Researcher: The target is an SRPBCC family protein from Paracoccaceae.

Target sequence: MKFSSQEDIEAPAQAVFAALCDHEQFQRVMQQRGIAMRRVDDRPEVGPGMAWEIDFKFRGRARKLRCLVTEVQAPERLGLSNESDGLTGDVAISVVTLAPNRSRLLVLVEMKPKNLSARLLLQSMRFAKGSLDRKFKSRLHDWAVQMCRSGQVNSG

Starting minibinder: MAKFIERLVAQLMEILDEEDEEFEEEFEEAEEEAEEEGEGREDRIRRFVELIFAYIFLIFIKIMALLEAMMEELEEEEEERRRRR

The two are predicted to dock like this:
């Protein structure tokens, strides 16, 4: 099952990509949301092989995932793979230069089943897929327009 | 089967609604703070990218957790059915 979204950001691709690769800030944001992330590698910078064990409480139960950075091609591509017992979940991020101060952020998320039960559940999610896509795209778009284009509409 | 799927869909929507509300509060708070402190455009954009990435990732891992929990429920129900034979 795949989900995709895109947003234009009024910044150079290098700046957008640097924010995506700030792994310490990413961990801080996750921890504020109750997601414990623990590094299981020793890389000082984001790169293939950077990895975390992720622990959190979901609906009263402890959950564990592993996250692995699979690809880094600055300033254009970042790939992550999350793994649980029955699923793998891949996040592919692309940053495309549209102009010197304008970039397009593309996000592709793909969940893959490791067993038949997971496959049946993912097939069942198609009933919610349209709503999920709408919420991602609408919310992020509204926020991006408000944050990143301050002054642009006025300057015409 | 229909009730199981209905429950899956309802729980997915609940995850989305909960995270949307949390994200909206954080974004609005960040915007107000940026205006009060006079933050430059570059800093606001960086924060936006960080929040978007975290938001997408957070929803994604919670969906994976929901699916894992539902797979465990199916296994528990099958084991209960076998024991009663």
């Amino acid at each position: 099952m795949k989900f995709s979204s895109q947003e234009d950001i009024e910044a150079p691709a290098q700046a957008v990509f640097a924010a995506l690769c700030d792994h310490e800030q990413f961990q801080r944001v996750m921890q504020q949301r109750g997601i414990a992330m623990r590094r299981v590698d020793d890389r000082p910078e984001v790169g293939p092989g950077m990895a975390w064990e992720i622990d959190f409480k979901f609906r009263g139960r402890a959950r564990k995932l592993r996250c692995l950075v699979t690809e880094v091609q600055a300033p254009e591509r970042l790939g992550l793979s999350n793994e649980s017992d029955g699923l793998t979940g891949d996040v592919a991020i692309s940053v495309v230069t549209l102009a010197p101060n304008r970039s397009r952020l593309l996000v592709l998320v793909e969940m893959k089943p490791k067993n038949l039960s997971a496959r049946l559940l993912l097939q069942s999610m198609r009933f919610a897929k349209g709503s999920l896509d709408r919420k991602f795209k609408s919310r992020l778009h509204d926020w991006a327009v408000q944050m990143c284009r301050s002054g642009q509409v006025n300057s015409g | 089967m229909a009730k199981f799927i209905e429950r899956l869909v309802a729980q997915l929507m609940e995850i989305l609604d909960e995270e949307d509300e949390e994200f909206e509060e954080e974004f609005e708070e960040a915007e107000e703070e940026a205006e009060e402190e006079g933050e430059g455009r570059e800093d606001r954009i960086r924060r936006f990218v960080e929040l978007i990435f975290a938001y997408i990732f957070l929803i994604f891992i919670k969906i994976m957790a929901l699916l894992e929990a539902m797979m465990e429920e199916l296994e528990e129900e099958e084991e209960e059915r076998r024991r009663r034979r």

Modeller: Every structure and change in binding here is a prediction, not a measurement.

Researcher: The first candidate changes the binder's second helix with Arg41Gln, Phe53Met and Leu67Tyr. Arg41 grazes the target's Glu10 and Gln152, Phe53 sits among its Leu20, Phe26, Leu78, Leu80 and Ile93, and Leu67 meets its Leu87, Leu122 and Met125. Claim: this candidate and the starting design bind about equally. True or false?

Modeller: False; predicted binding is worse, so the start remains the incumbent. Gln41 still grazes Glu10, Met53 loses Leu78 and Leu80, and Tyr67 trades Leu122 and Met125 for contacts around the target's Ala118. Tyrosine may be too bulky there, though no replacement is isolated.

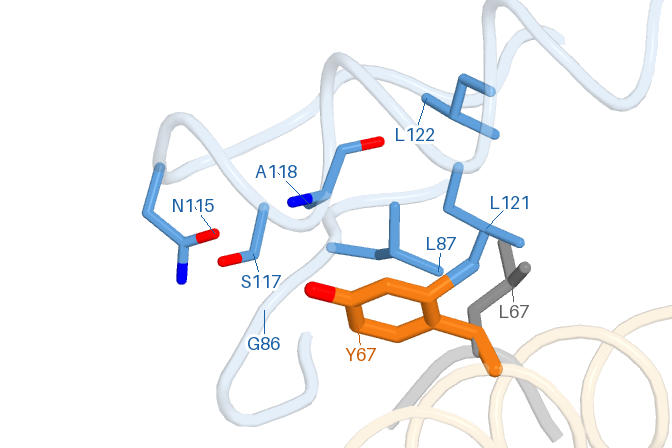
Leu67Tyr, with the old side chain gray, the new one orange and target residues, including Leu87, Ala118 and Leu122, blue. In every panel, a dashed line is a polar contact in that particular model; only those that persist from model to model count as bonds in the text.

Researcher: Is binding gained or reduced with Ile59Met and Leu67Trp? Ile59 touches the target's Phe136, and Leu67 its Leu87, Leu122 and Met125.

Modeller: Greatly reduced, in the prediction. Met59 has no stable partner. Trp67 keeps leucine's contacts and adds the target's Met1 and Met111, but the binder's Leu12 leaves Met125. A large ring may crowd this patch, or the lost Phe136 contact may matter.

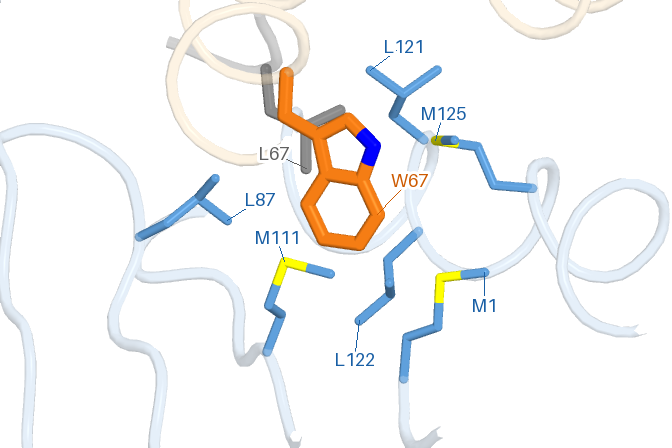
Leu67Trp beside the target's Leu87, Met111 and Met125.

Researcher: Glu21 in the first helix has no lasting contact, while Met71 in the second covers the target's Gly86, Leu87, Ser117, Ala118 and Leu121. Does the Glu21Asp, Met71Ser candidate retain less affinity than the incumbent?

Modeller: No, predicted affinity is about the same. Asp21 stays free, and Ser71 hydrogen-bonds to the target's Asn115 and Ala118 backbone, perhaps offsetting lost packing. Ties leave the incumbent in place.

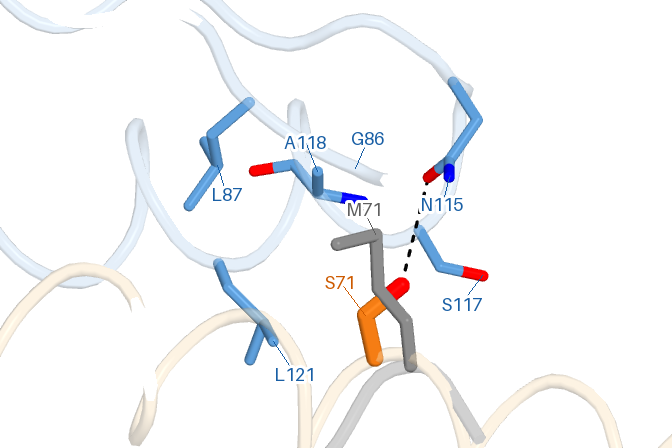
Met71Ser near the target's Asn115, Ser117 and Ala118.

Researcher: Tell me whether Ile45Phe, Glu50Arg and Leu51Met improve affinity. Ile45 touches the target's Ala11, Glu50 meets its Gln25 near the like-charged Asp22, and Leu51 has no partner.

Modeller: No, computed affinity is steady. Phe45 reaches the target's Glu10, Met147 and Cys148, Arg50 rests on its Ala19 and Gln25, and Met51 stays free. Removing the apparent repulsion brings no net gain in this combination.

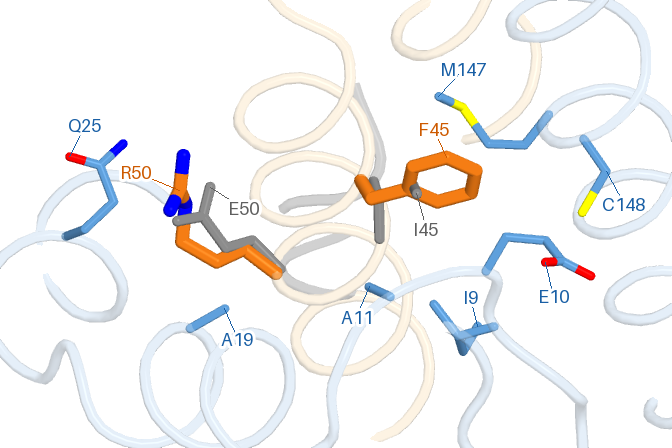
Ile45Phe and Glu50Arg with the target's Ala11, Gln25 and Met147.

Researcher: Glu26 forms a salt bridge with the target's Arg33, and Phe57 nestles among its Phe26, Met30, Ile54, Cys67, Leu80 and Asn82. Statement: Glu26Tyr with Phe57Gly would impair recognition. True?

Modeller: Not true; predicted recognition holds steady. Tyr26 lies against Arg33 without the bridge, and Gly57 only brushes the target's Phe26. The contacts don't explain why losing so much packing is tolerated.

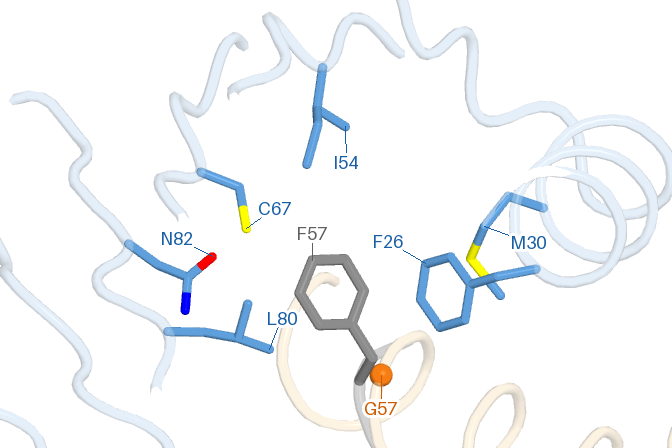
Phe57Gly amid the target's Phe26, Met30, Ile54 and Leu80.

Researcher: Tyr55 leans on the target's Phe136 and Leu140, and Ala65 on its Phe56, Phe58 and Arg63. Claim: the Tyr55Leu, Ala65Tyr candidate binds about as well as the incumbent. True or false?

Modeller: False; it is predicted to bind far worse. Leu55 shifts to the target's Trp143. Tyr65 keeps both phenylalanines and hydrogen-bonds to the Phe58 backbone, but loses Arg63. A ring may be too large for alanine's space, though either replacement could be responsible.

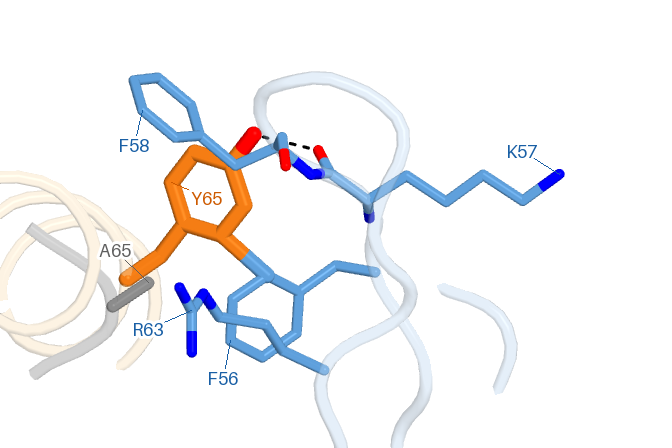
Ala65Tyr against the target's Phe56, Phe58 and Arg63.

Researcher: Is binding gained or reduced with Glu14Met, Ile45Ala and Leu66Phe? Glu14 pairs with the target's Arg59, Ile45 touches its Ala11, and Leu66 its Phe58.

Modeller: Neither; modelled binding is essentially unchanged. Met14 loses the salt bridge, Ala45 skims the target, and Phe66 keeps Phe58. Position 45 seems permissive, accepting both larger and smaller side chains.

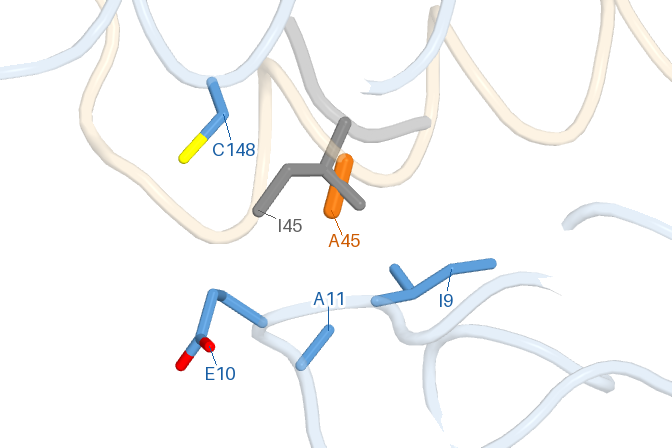
Ile45Ala near the target's Ile9, Glu10 and Ala11.

Researcher: Met13 contacts the target's Ser131, Ile15 its Phe58, and Phe57 the pocket around its Phe26 and Met30. Does the Met13Arg, Ile15Lys, Phe57Ala candidate retain less affinity?

Modeller: Yes, much less is predicted. Arg13 hydrogen-bonds to Ser131, Lys15 hardly reaches Phe58, and Ala57 keeps only Phe26 and Met30. Since glycine was tolerated at 57, suspicion falls on the charges replacing hydrophobic side chains in the first helix.

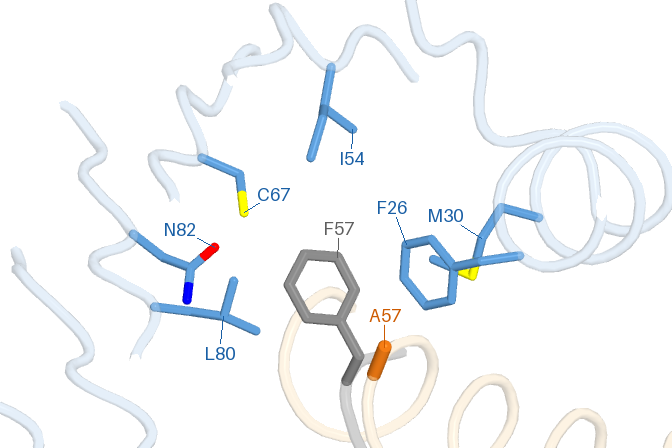
Phe57Ala with the target's Phe26, Met30 and Ile54.

Researcher: Do Glu21Ala and Ala54Ile improve affinity? Glu21 is free, and Ala54 lightly touches the target's Phe26, Val29 and Met30.

Modeller: No, expected affinity stays level. Ala21 is also free, while Ile54 packs more fully against those same residues. There seems to be room for a larger hydrophobic group, but little reward.

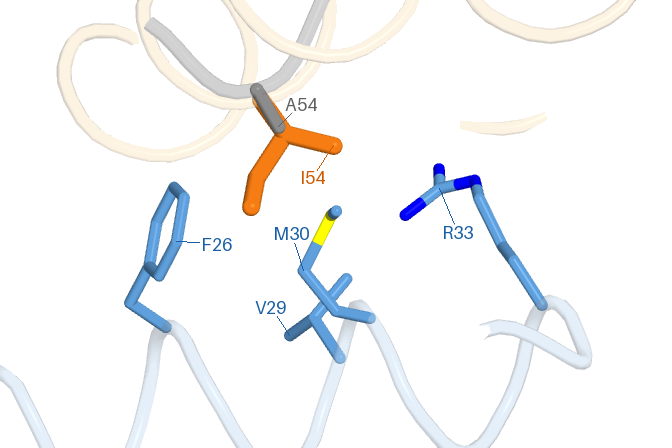
Ala54Ile facing the target's Phe26, Val29 and Met30.

Researcher: Asp17 forms a salt bridge with the target's Lys135, and Ala65 meets its Phe56, Phe58 and Arg63. Statement: Asp17Asn with Ala65Val would impair recognition. True?

Modeller: Not true; computed recognition is about the same. Asn17 holds Lys135 through a hydrogen bond, and Val65 keeps alanine's partners while adding the target's Leu65. Modest growth apparently fits where tyrosine may not.

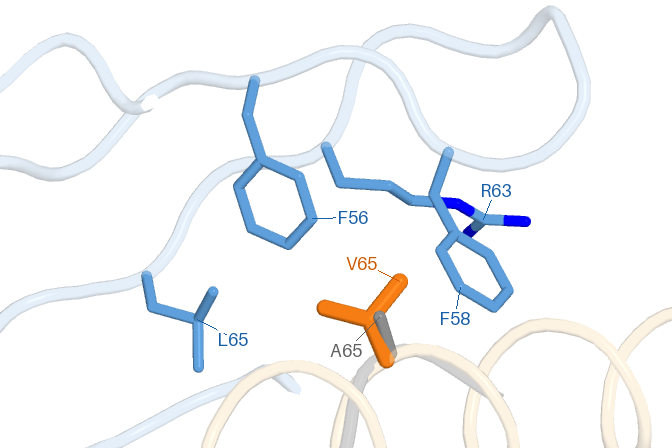
Ala65Val among the target's Phe56, Phe58, Arg63 and Leu65.

Researcher: Glu14 and Glu24 pair with the target's Arg59 and Arg139 respectively, and Met64 lies along its Asn82, Leu87, Thr88 and Gly89. Claim: the Glu14Gln, Glu24Tyr, Met64Tyr candidate matches the incumbent. True or false?

Modeller: False; predicted binding is worse. Both salt bridges go, though Tyr24 rests on Arg139. Tyr64 keeps Leu87 and turns toward the target's Leu65 and Ser84. Losing the bridge at 14 was tolerated earlier, so the lost charge at 24 or the rigid ring at 64 is likelier to blame.

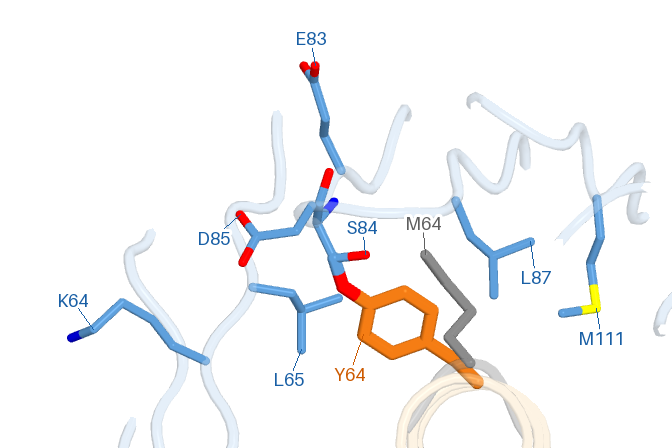
Met64Tyr beside the target's Leu65, Ser84 and Leu87.

Researcher: Is binding gained or reduced with Asp20Ser and Glu22Arg? In the first helix, Asp20 forms a salt bridge with the target's Arg139, and Glu22 grazes its Arg33.

Modeller: Gained, by prediction, and this becomes the incumbent. Ser20 packs against Arg139 and the target's Trp143, Arg22 touches Arg33 despite their like charges, and the binder's Leu16 gains the target's Phe136. Closer packing may outweigh the poorer charge pairing, but neither replacement earns the credit alone.

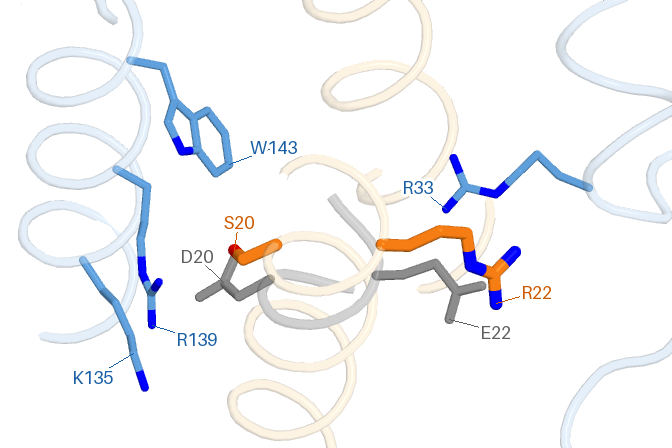
Asp20Ser and Glu22Arg with the target's Arg33, Arg139 and Trp143.

Researcher: On that background come Phe53Leu, Ile63Trp and Leu67Ile. Phe53 occupies the pocket lined by the target's Leu20, Phe26, Leu78, Leu80 and Ile93. Ile63 touches its Met111 and Met125, and Leu67 its Leu87, Leu121 and Met125. Does this candidate retain less affinity?

Modeller: No, it is predicted to hold more, and it takes over as incumbent. Leu53 keeps Leu20, Phe26 and Ile93, Trp63 reaches the target's Phe3, and Ile67 meets its Leu87 and Met111. Methionine at 53 had the same partners in a weaker candidate, so the new aromatic contact or the compact residue at 67 may matter more.

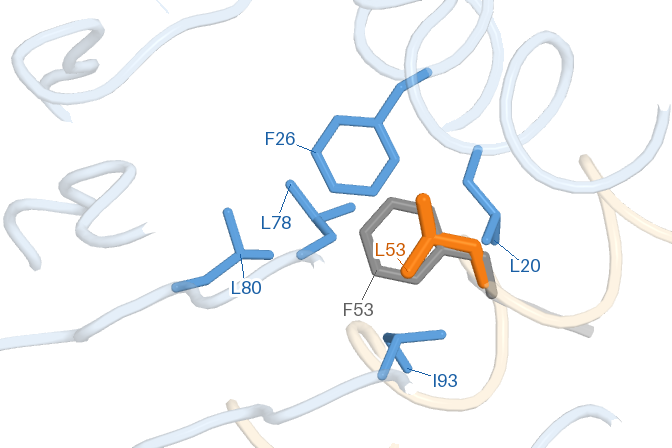
Phe53Leu among the target's Leu20, Phe26 and Ile93.

Researcher: Tell me whether Met13Ile, Glu35Arg and Ile61Met improve affinity. Met13 now lies against the target's Ser131, Leu132 and Lys135, Glu35 is free, and Ile61 meets its Ile35, Phe56 and Leu65.

Modeller: No, predicted affinity drops. Arg35 stays free and Met61 keeps the same partners, but Ile13 only skims Leu132 and Lys135. Methionine's longer reach may be what that helix needs.

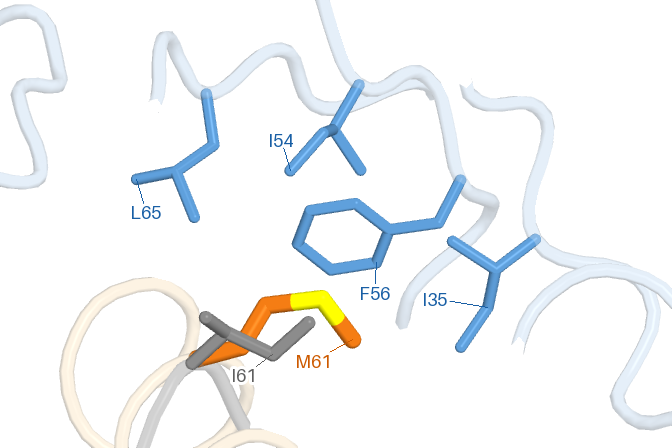
Ile61Met against the target's Ile35, Phe56 and Leu65.

Researcher: Leu8 touches the target's Leu121 and Met125. Glu24 pairs with its Arg139 and contacts Gln146 near Asp142, while Glu72 bridges its Arg61 and Arg63. Statement: Leu8Phe, Glu24Gln and Glu72Gly would impair recognition. True?

Modeller: True, in the prediction. Phe8 adds the target's Ser124, Gln24 hydrogen-bonds to its Trp143 instead, and Gly72 touches nothing steadily. Losing the acids opposite those arginines plausibly hurts, and glycine may also loosen the helix.

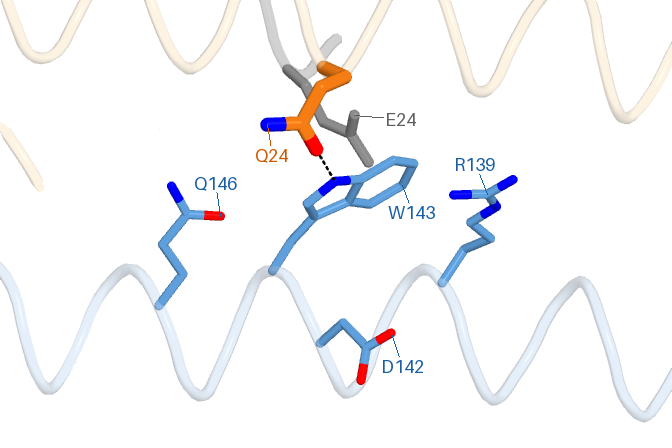
Glu24Gln near the target's Arg139, Trp143 and Gln146.

Researcher: Glu21 now grazes the target's Arg139, and Arg41 its Glu10. Claim: the Glu21Phe, Arg41Gln candidate and the incumbent bind about equally. True or false?

Modeller: False; modelled binding is worse. Phe21 finds no partner, Gln41 brushes the target's Gly151, and the binder's Leu16 and Asp17 lose Arg139. Both replacements remove a charge near an opposite one, though such faint contacts explain little.

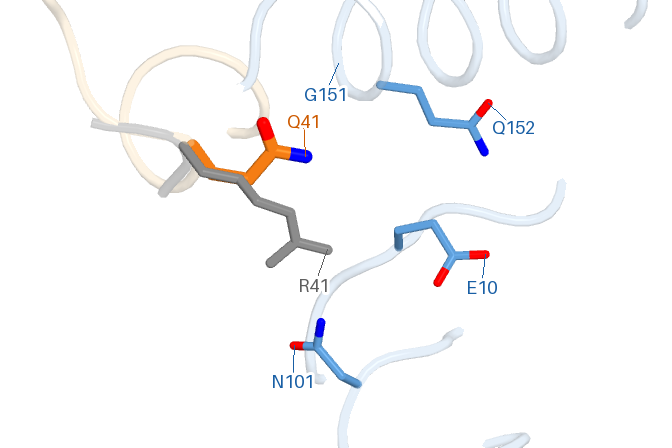
Arg41Gln near the target's Glu10 and Gly151.

Researcher: Which design is best overall?

Modeller: The one carrying Asp20Ser, Glu22Arg, Phe53Leu, Ile63Trp and Leu67Ile. It is predicted to bind better than the start, with a confidently modelled interface.

Final sequence: MAKFIERLVAQLMEILDEESERFEEEFEEAEEEAEEEGEGREDRIRRFVELILAYIFLIFIKWMALIEAMMEELEEEEEERRRRR

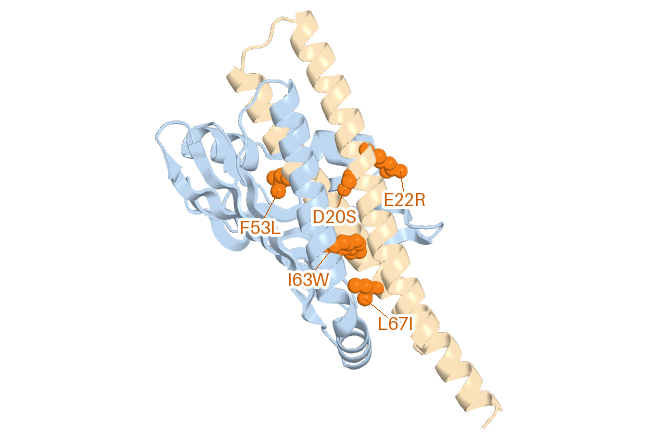
The final complex, with the target pale blue, the binder pale orange and side chains differing from the start as orange spheres.

Researcher: What does this target want from a binder?

Modeller: The predictions favor a largely hydrophobic second helix, with binder positions 49, 53, 56, 60, 61 and 64 packed against the target's strands and helices. Leu53, Trp63 and Ile67 work well together. On the first helix, they favor hydrophobic residues at 13 and 15, serine at 20 alongside arginine at 22, and glutamate at 24 facing the target's Arg139. Glu72 opposite its Arg61 and Arg63 also looks worth keeping.

Binder positions 45 and 54 appear forgiving, and even Phe57 can be lost in one combination. The predictions disfavor candidates with large rings at 64, 65 or 67, positive charges at 13 and 15, or glutamine at 41. Because replacements always come in groups, each of these preferences remains an inference.